Minibinder variants against Ten1

The target was the CST complex subunit Ten1 from leotiomyceta.

Target sequence: MNEFSNNGPAPSRFVFLSELPSLPAATKVRFLGCVVGYDTLNGRLLLEHAYPKNKQPAPRASVDINLILETTPSSTLEKGRWLNIIGYIQNTHGHSRRLKARLACSTDPVVSVQAILLWDAGPLRLADYEATLQGQSQLRKQLELDCK

Starting binder sequence: SSAAKAFRLNSSKGAFFMKEVVAMPDPEIREEIKAEFIELMSLIKKLNKKVLKEVLDKLKKEFGGSKDFNEMAEFLLTTN

All structures and effects on binding were computed, not measured, with each verdict resting on how a predicted interface was rated.

Round 1. Glu28Asp + Leu47Tyr was predicted to be harmless, and the starting design remained the baseline. On binder helix 2, the shorter Asp28 only grazed target Leu117. Tyr47 gave up leucine's contacts with target Leu139, Gln142 and Leu143 for a faint one with Asp146, so neither original side chain seemed essential.

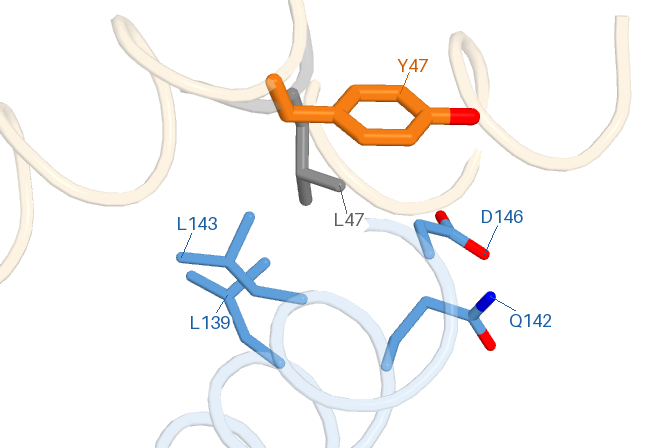
Leu47Tyr, with the old side chain in gray, the new one in orange, and target Leu139, Gln142, Leu143 and Asp146 in blue. In every panel, a dashed line is a polar contact in that particular model; the description keeps to bonds found in a majority of the models.

Round 2. Glu32Ile + Leu43Phe was expected to hurt badly and was dropped. Binder Glu32, on helix 2, had formed a salt bridge with target Lys28 while lying against Pro9, Ile86 and Leu117; isoleucine kept only Ile86. Phe43 lost target Leu139, and contacts elsewhere with target Phe4 and Gln142 disappeared. The missing charge pair was a plausible cause, though not an isolated one.

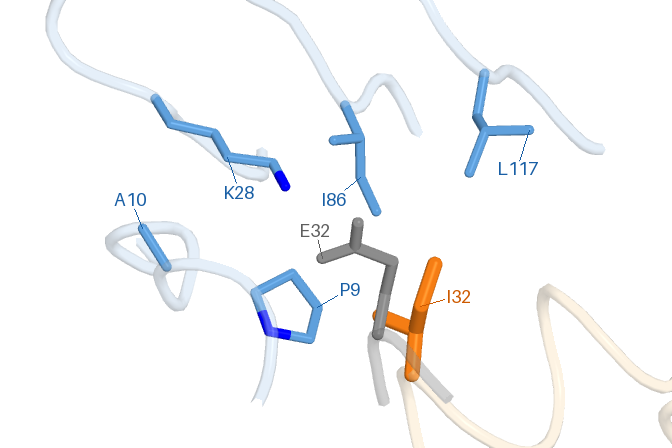
Glu32Ile with target Pro9, Lys28, Ile86 and Leu117.

Round 3. Ile29Phe + Phe75Leu was predicted to be harmful and was set aside. On helix 2, Phe29 still met target Leu117 and Trp119. On helix 4, Leu75 kept target Phe4 but lost Ser5, and binder Lys34 also left target Phe4. These small shifts did not clearly explain the result.

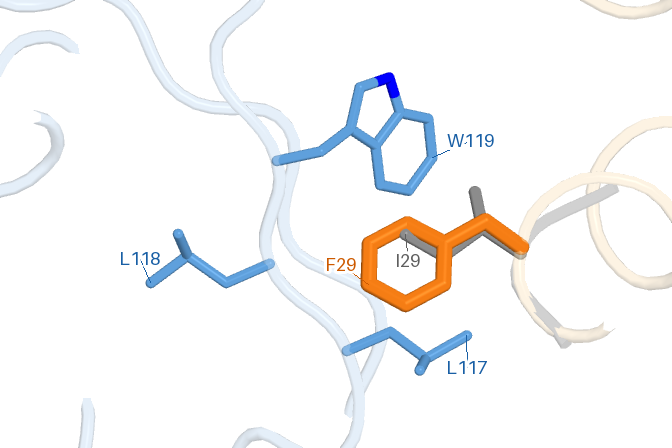
Ile29Phe beside target Leu117, Leu118 and Trp119.

Round 4. Glu32Phe + Glu36Phe was predicted to be very harmful, so the baseline stood. The glutamates had paired with target Lys28 and Arg30 respectively, and binder Glu36 had also hydrogen-bonded to target Ser12. The variant could not be placed reliably on Ten1, perhaps because phenylalanine can supply neither the negative charge nor the hydrogen bond.

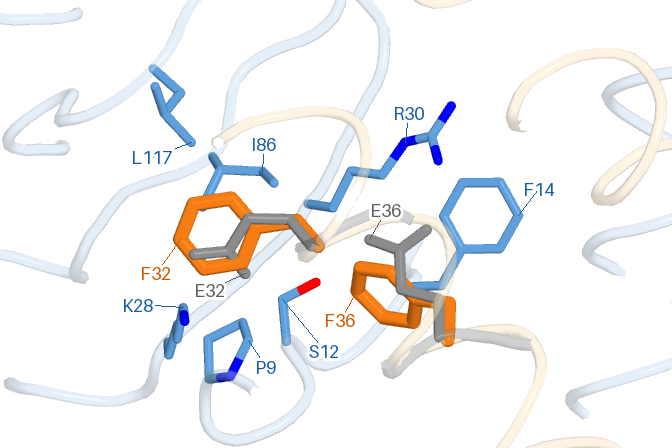
Glu32Phe + Glu36Phe overlaid on the baseline's pose, with target Ser12, Lys28 and Arg30.

Round 5. Ile44Trp + Glu71Val was expected neither to help nor to hurt, and was not kept. Trp44 on helix 2 and Val71 on helix 4 firmed up marginal contacts with target Leu139 and Phe4 respectively, and binder Ala35 gained target Pro9. Losses elsewhere, at target Arg140 and Gln142, may have offset this extra hydrophobic contact.

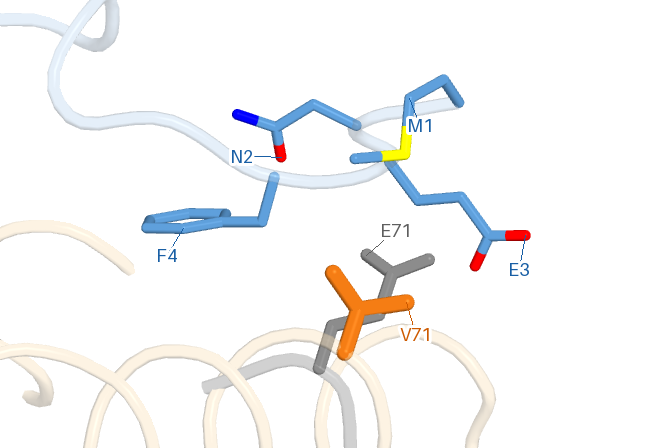
Glu71Val near target Met1, Asn2, Glu3 and Phe4.

Round 6. Ile29Leu + Glu31Asp, expected to hurt, was discarded. Leu29 still rested against target Leu117 and Trp119, and Asp31, also on helix 2, still met target Pro9. Both mutations preserved the general chemistry, and the contacts offered no explanation.

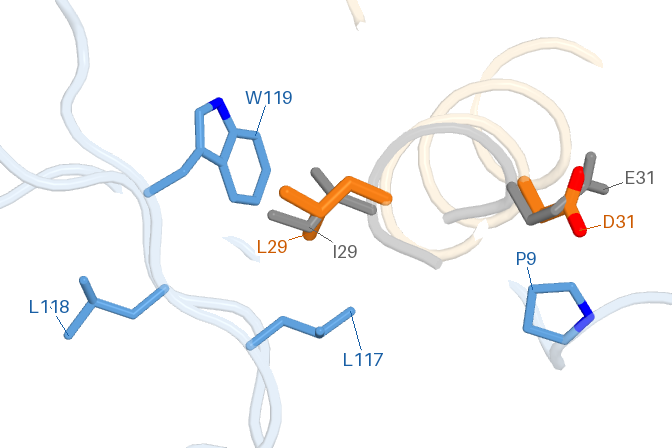
Ile29Leu + Glu31Asp with target Pro9, Leu117 and Trp119.

Round 7. Ile29Tyr + Phe75Glu was predicted to be harmful and was not adopted. Tyr29 retained target Leu117 and Trp119 and added Leu118, including a hydrogen bond to its backbone, while binder Leu47 reached target Asp146. However, Glu75 had no stable partner, binder Lys34 and Met72 lost target Phe4, and binder Leu43 lost target Arg140. An added hydrogen bond did not guarantee a better interface.

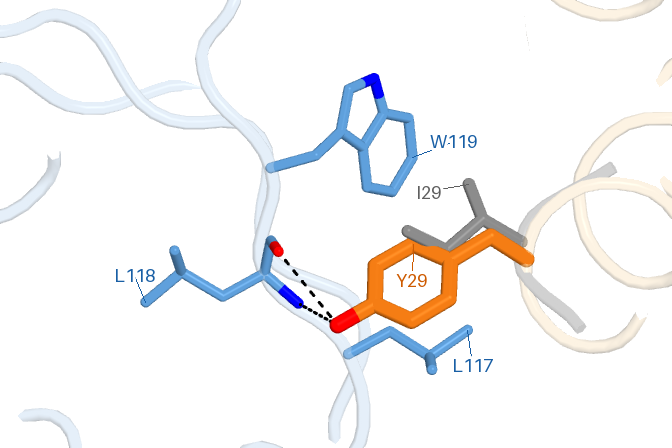
Ile29Tyr beside target Leu117, Leu118 and Trp119.

Round 8. Lys13Thr + Ile44Val was predicted to be helpful and became the baseline. On helix 1, Thr13 kept target Thr132 but no longer reached Gly135. Val44 settled against target Leu139, which isoleucine had only brushed. Smaller side chains may have fitted this target helix more comfortably, but neither mutation could be credited alone.

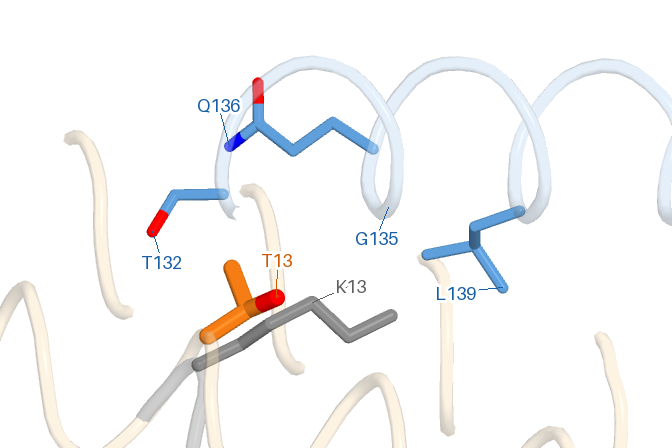
Lys13Thr with target Thr132, Gly135, Gln136 and Leu139.

Round 9. Ile38Val + Phe75Asn was predicted to be harmless, leaving the baseline unchanged. Position 38 on helix 2 had no lasting target contact in either this baseline or the variant. The polar Asn75 kept only a trace of the aromatic contact with target Phe4, suggesting that this contact contributed little.

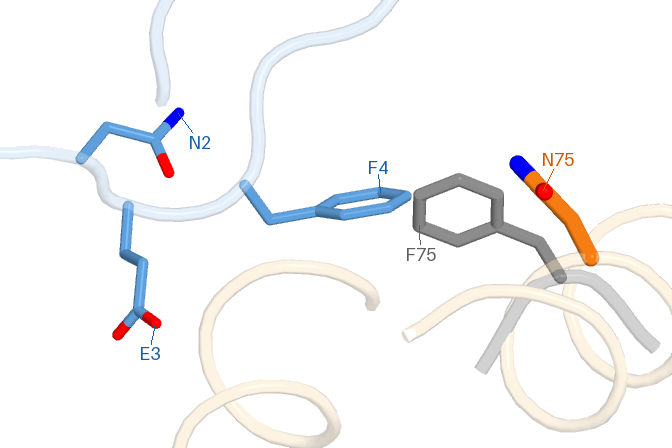
Phe75Asn near target Asn2, Glu3 and Phe4.

Round 10. Asn10Phe + Phe75Met was expected to make no real difference and was not retained. On helix 1, Phe10 lay against target Leu139, which asparagine had scarcely reached, and binder Leu40 gained target Gln136. Met75 lost target Phe4. The gains and the loss were presumably minor or balanced.

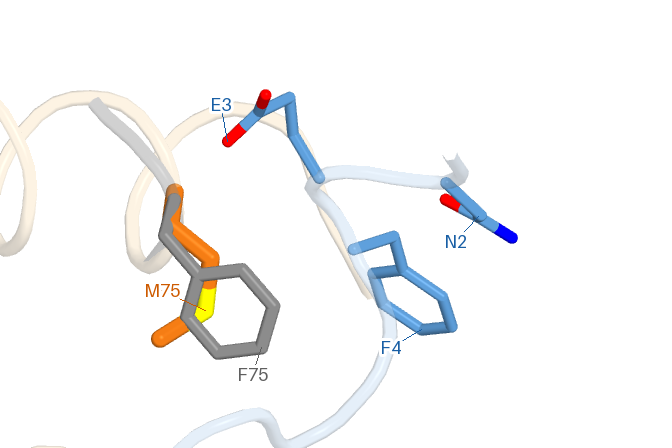
Phe75Met near target Asn2, Glu3 and Phe4.

Round 11. For Glu28Ala + Leu47Val the prediction was neutral, and the baseline held. Ala28 largely withdrew from target Leu117, and Val47 kept target Leu143 without Gln142. As in round 1, these two binder positions appeared to tolerate reduced contact.

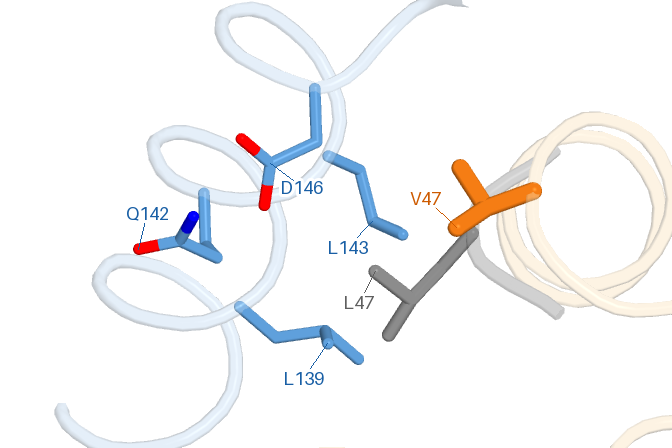
Leu47Val with target Leu139, Gln142, Leu143 and Asp146.

Round 12. Asn10Phe + Glu28Lys was predicted to be harmless but was not carried forward. Phe10 again met target Leu139, while the binder's new Lys28 only skimmed target Leu117. Binder Glu36 lost its close packing with target Arg30. Tolerance of the charge reversal suggested that binder position 28 did not need an acid.

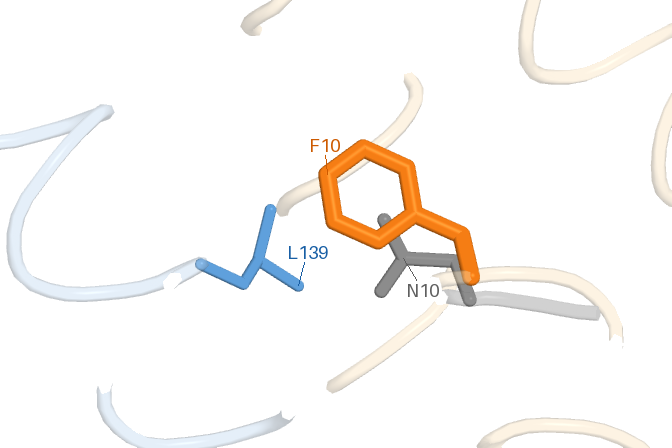
Asn10Phe beside target Leu139.

Round 13. Phe17Ala + Leu40Met was expected to leave binding about the same, so the baseline stayed. Removing the ring at position 17 on helix 1 ended its contact with target Phe14, while Met40 on helix 2 made fuller contact with target Gln136. Either the ring was dispensable or the flexible methionine compensated.

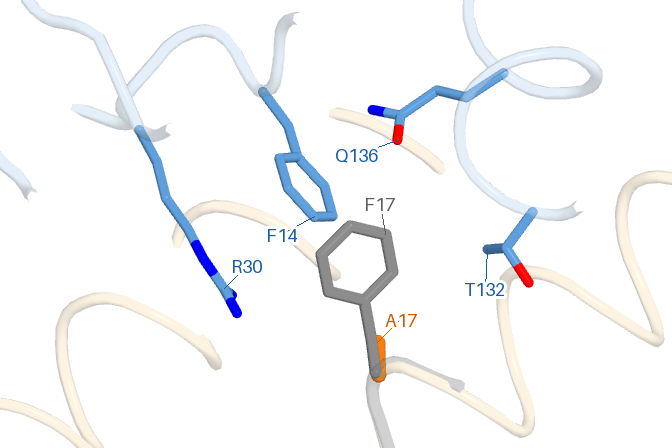
Phe17Ala with target Phe14, Arg30, Thr132 and Gln136.

Round 14. Ile38Lys + Leu47Ile, predicted to be harmless, did not replace the baseline. Lys38, like the isoleucine before it, had no steady partner. Ile47 kept target Leu143 and traded Gln142 for Asp146 and Cys147, and binder Asn10 closed on target Leu139. Contacts shifted along the target helix without evident benefit.

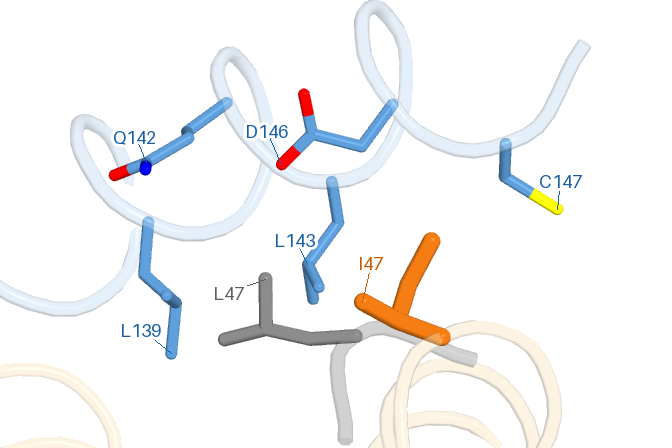
Leu47Ile with target Gln142, Leu143, Asp146 and Cys147.

Round 15. Leu47Ala + Phe75Tyr was expected to have little effect and was not kept. Ala47 made only glancing contact with target Leu143 and Cys147. Tyr75 lay against target Glu3 and Phe4 and hydrogen-bonded to their backbone, and binder Thr13 gained target Gln136. Bonds to a possibly mobile terminal loop may have been worth little, or offset by the loss at binder position 47.

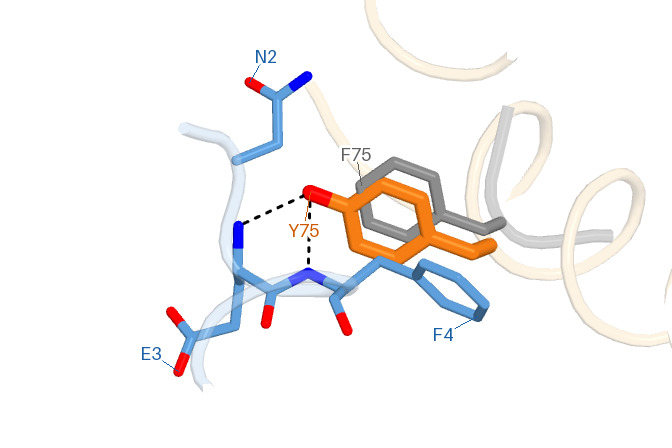
Phe75Tyr near target Asn2, Glu3 and Phe4.

Round 16. Met24Ser + Ile33Gln was expected to hurt and was dropped. Met24, in a binder loop, and Ile33, on helix 2, had both leaned on target Trp119. Ser24 lost it, Gln33 only grazed it and target Arg30, and binder Ala35 left target Pro11. The polar replacements probably gave the large indole ring poorer cover.

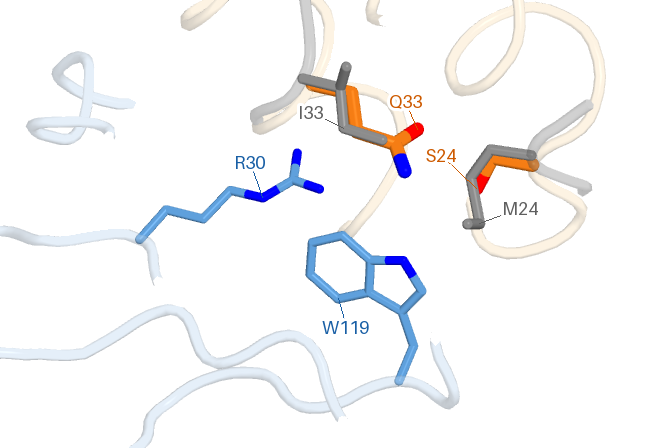
Met24Ser + Ile33Gln with target Arg30 and Trp119.

Round 17. Ile29Val + Glu32Gln was predicted to be harmful, and the baseline stood. Both residues kept their neighbors, but the salt bridge to target Lys28 became a hydrogen bond from the neutral Gln32. A need for that charge would fit rounds 2 and 4, although the smaller Val29 could also have fitted target Leu117 and Trp119 less well.

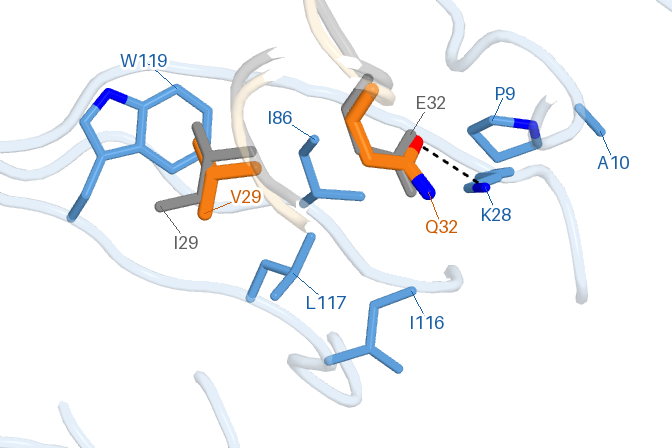
Ile29Val + Glu32Gln with target Pro9, Lys28, Ile86, Leu117 and Trp119.

Round 18. Asn10Ala + Leu47Val was expected to help and became the baseline. Ala10 still only brushed target Leu139, while Val47 kept target Leu143 and exchanged Gln142 for Asp146. Binder Ser2, Leu9 and Thr13 gained target Gln142, Leu139 and Gln136 respectively, whereas binder Thr13, Ile33 and Leu43 lost target Thr132, Trp119 and Arg140. Alanine, which favors helices, may have helped helix 1 settle differently. Leu47Val had been part of a neutral pair in round 11, which hinted at Asn10Ala or the combination without isolating either.

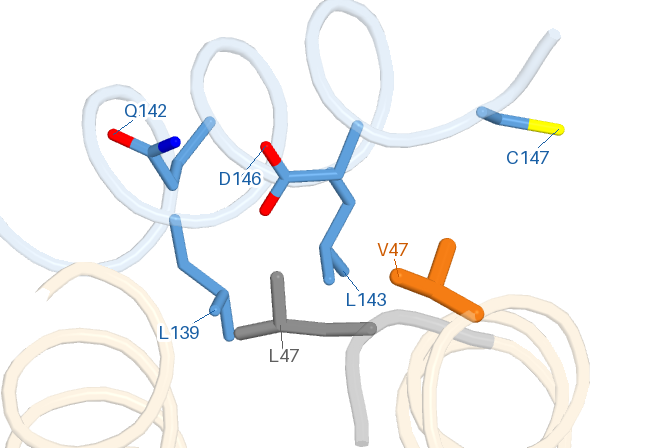
Leu47Val with target Gln142, Leu143, Asp146 and Cys147.

Round 19. Glu20Lys + Glu39Ile was predicted to be severely harmful and was discarded. On helix 1, Lys20 lost the salt bridge to target Arg30 and only skimmed Ala121. On helix 2, Ile39 kept target Pro11 but lost the salt bridge to Arg140. Binder Leu43 gained target Leu143, while other contacts with target Pro9, Arg140 and Gln142 lapsed. Removing acidic partners from both arginines was the likely cause.

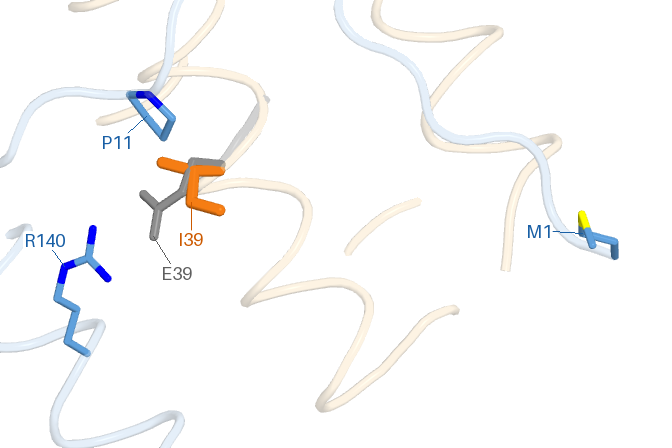
Glu39Ile with target Met1, Pro11 and Arg140.

The best design was the round 18 baseline, carrying Asn10Ala + Lys13Thr + Ile44Val + Leu47Val. Together these mutations were predicted to be very helpful relative to the start, and the interface was modelled with confidence.

Final binder sequence: SSAAKAFRLASSTGAFFMKEVVAMPDPEIREEIKAEFIELMSLVKKVNKKVLKEVLDKLKKEFGGSKDFNEMAEFLLTTN

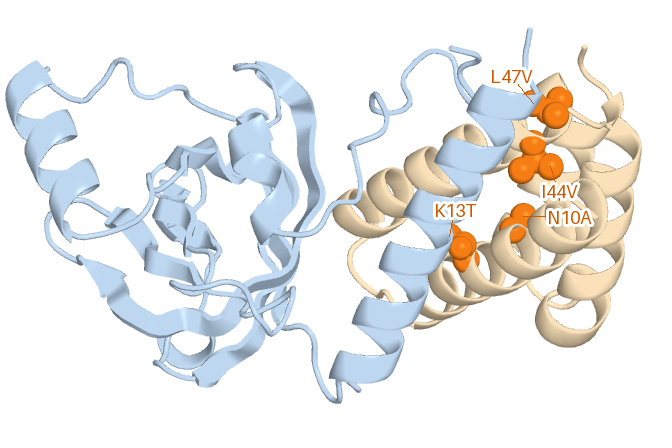
The whole final complex, with the target in pale blue, the binder in pale orange and side chains that differ from the start as orange spheres.

The predictions favored a binder that met Ten1's basic residues with acids: binder Glu20 and Glu36 at target Arg30, binder Glu32 at target Lys28, and binder Glu39 at target Arg140. Every variant that removed any of these fared worse, including the three largest setbacks, although mutations always came in pairs. The predictions also favored hydrophobic cover for target Leu117 and Trp119. Binder position 29 did best as isoleucine, since pairs containing phenylalanine, leucine, tyrosine or valine there all lost ground, as did making binder Met24 and Ile33 polar together. Binder Phe16 lay against target Phe14, Tyr129 and Thr132 but was never varied.

Along the target helix from Thr132 to Asp146, the favored combination was compact: binder Ala10, Thr13, Val44 and Val47, with Leu9 and Leu40 supplying hydrophobic contact. Binder positions 28, 38, 47 and 75 accepted varied side chains, and pairs that added aromatic bulk at target Leu139 or more contact around target Phe4 brought no predicted gain. Above all, the predictions argued against neutralizing or reversing the salt-bridging glutamates, reshaping binder Ile29, and replacing the hydrophobic residues around target Trp119 with polar ones.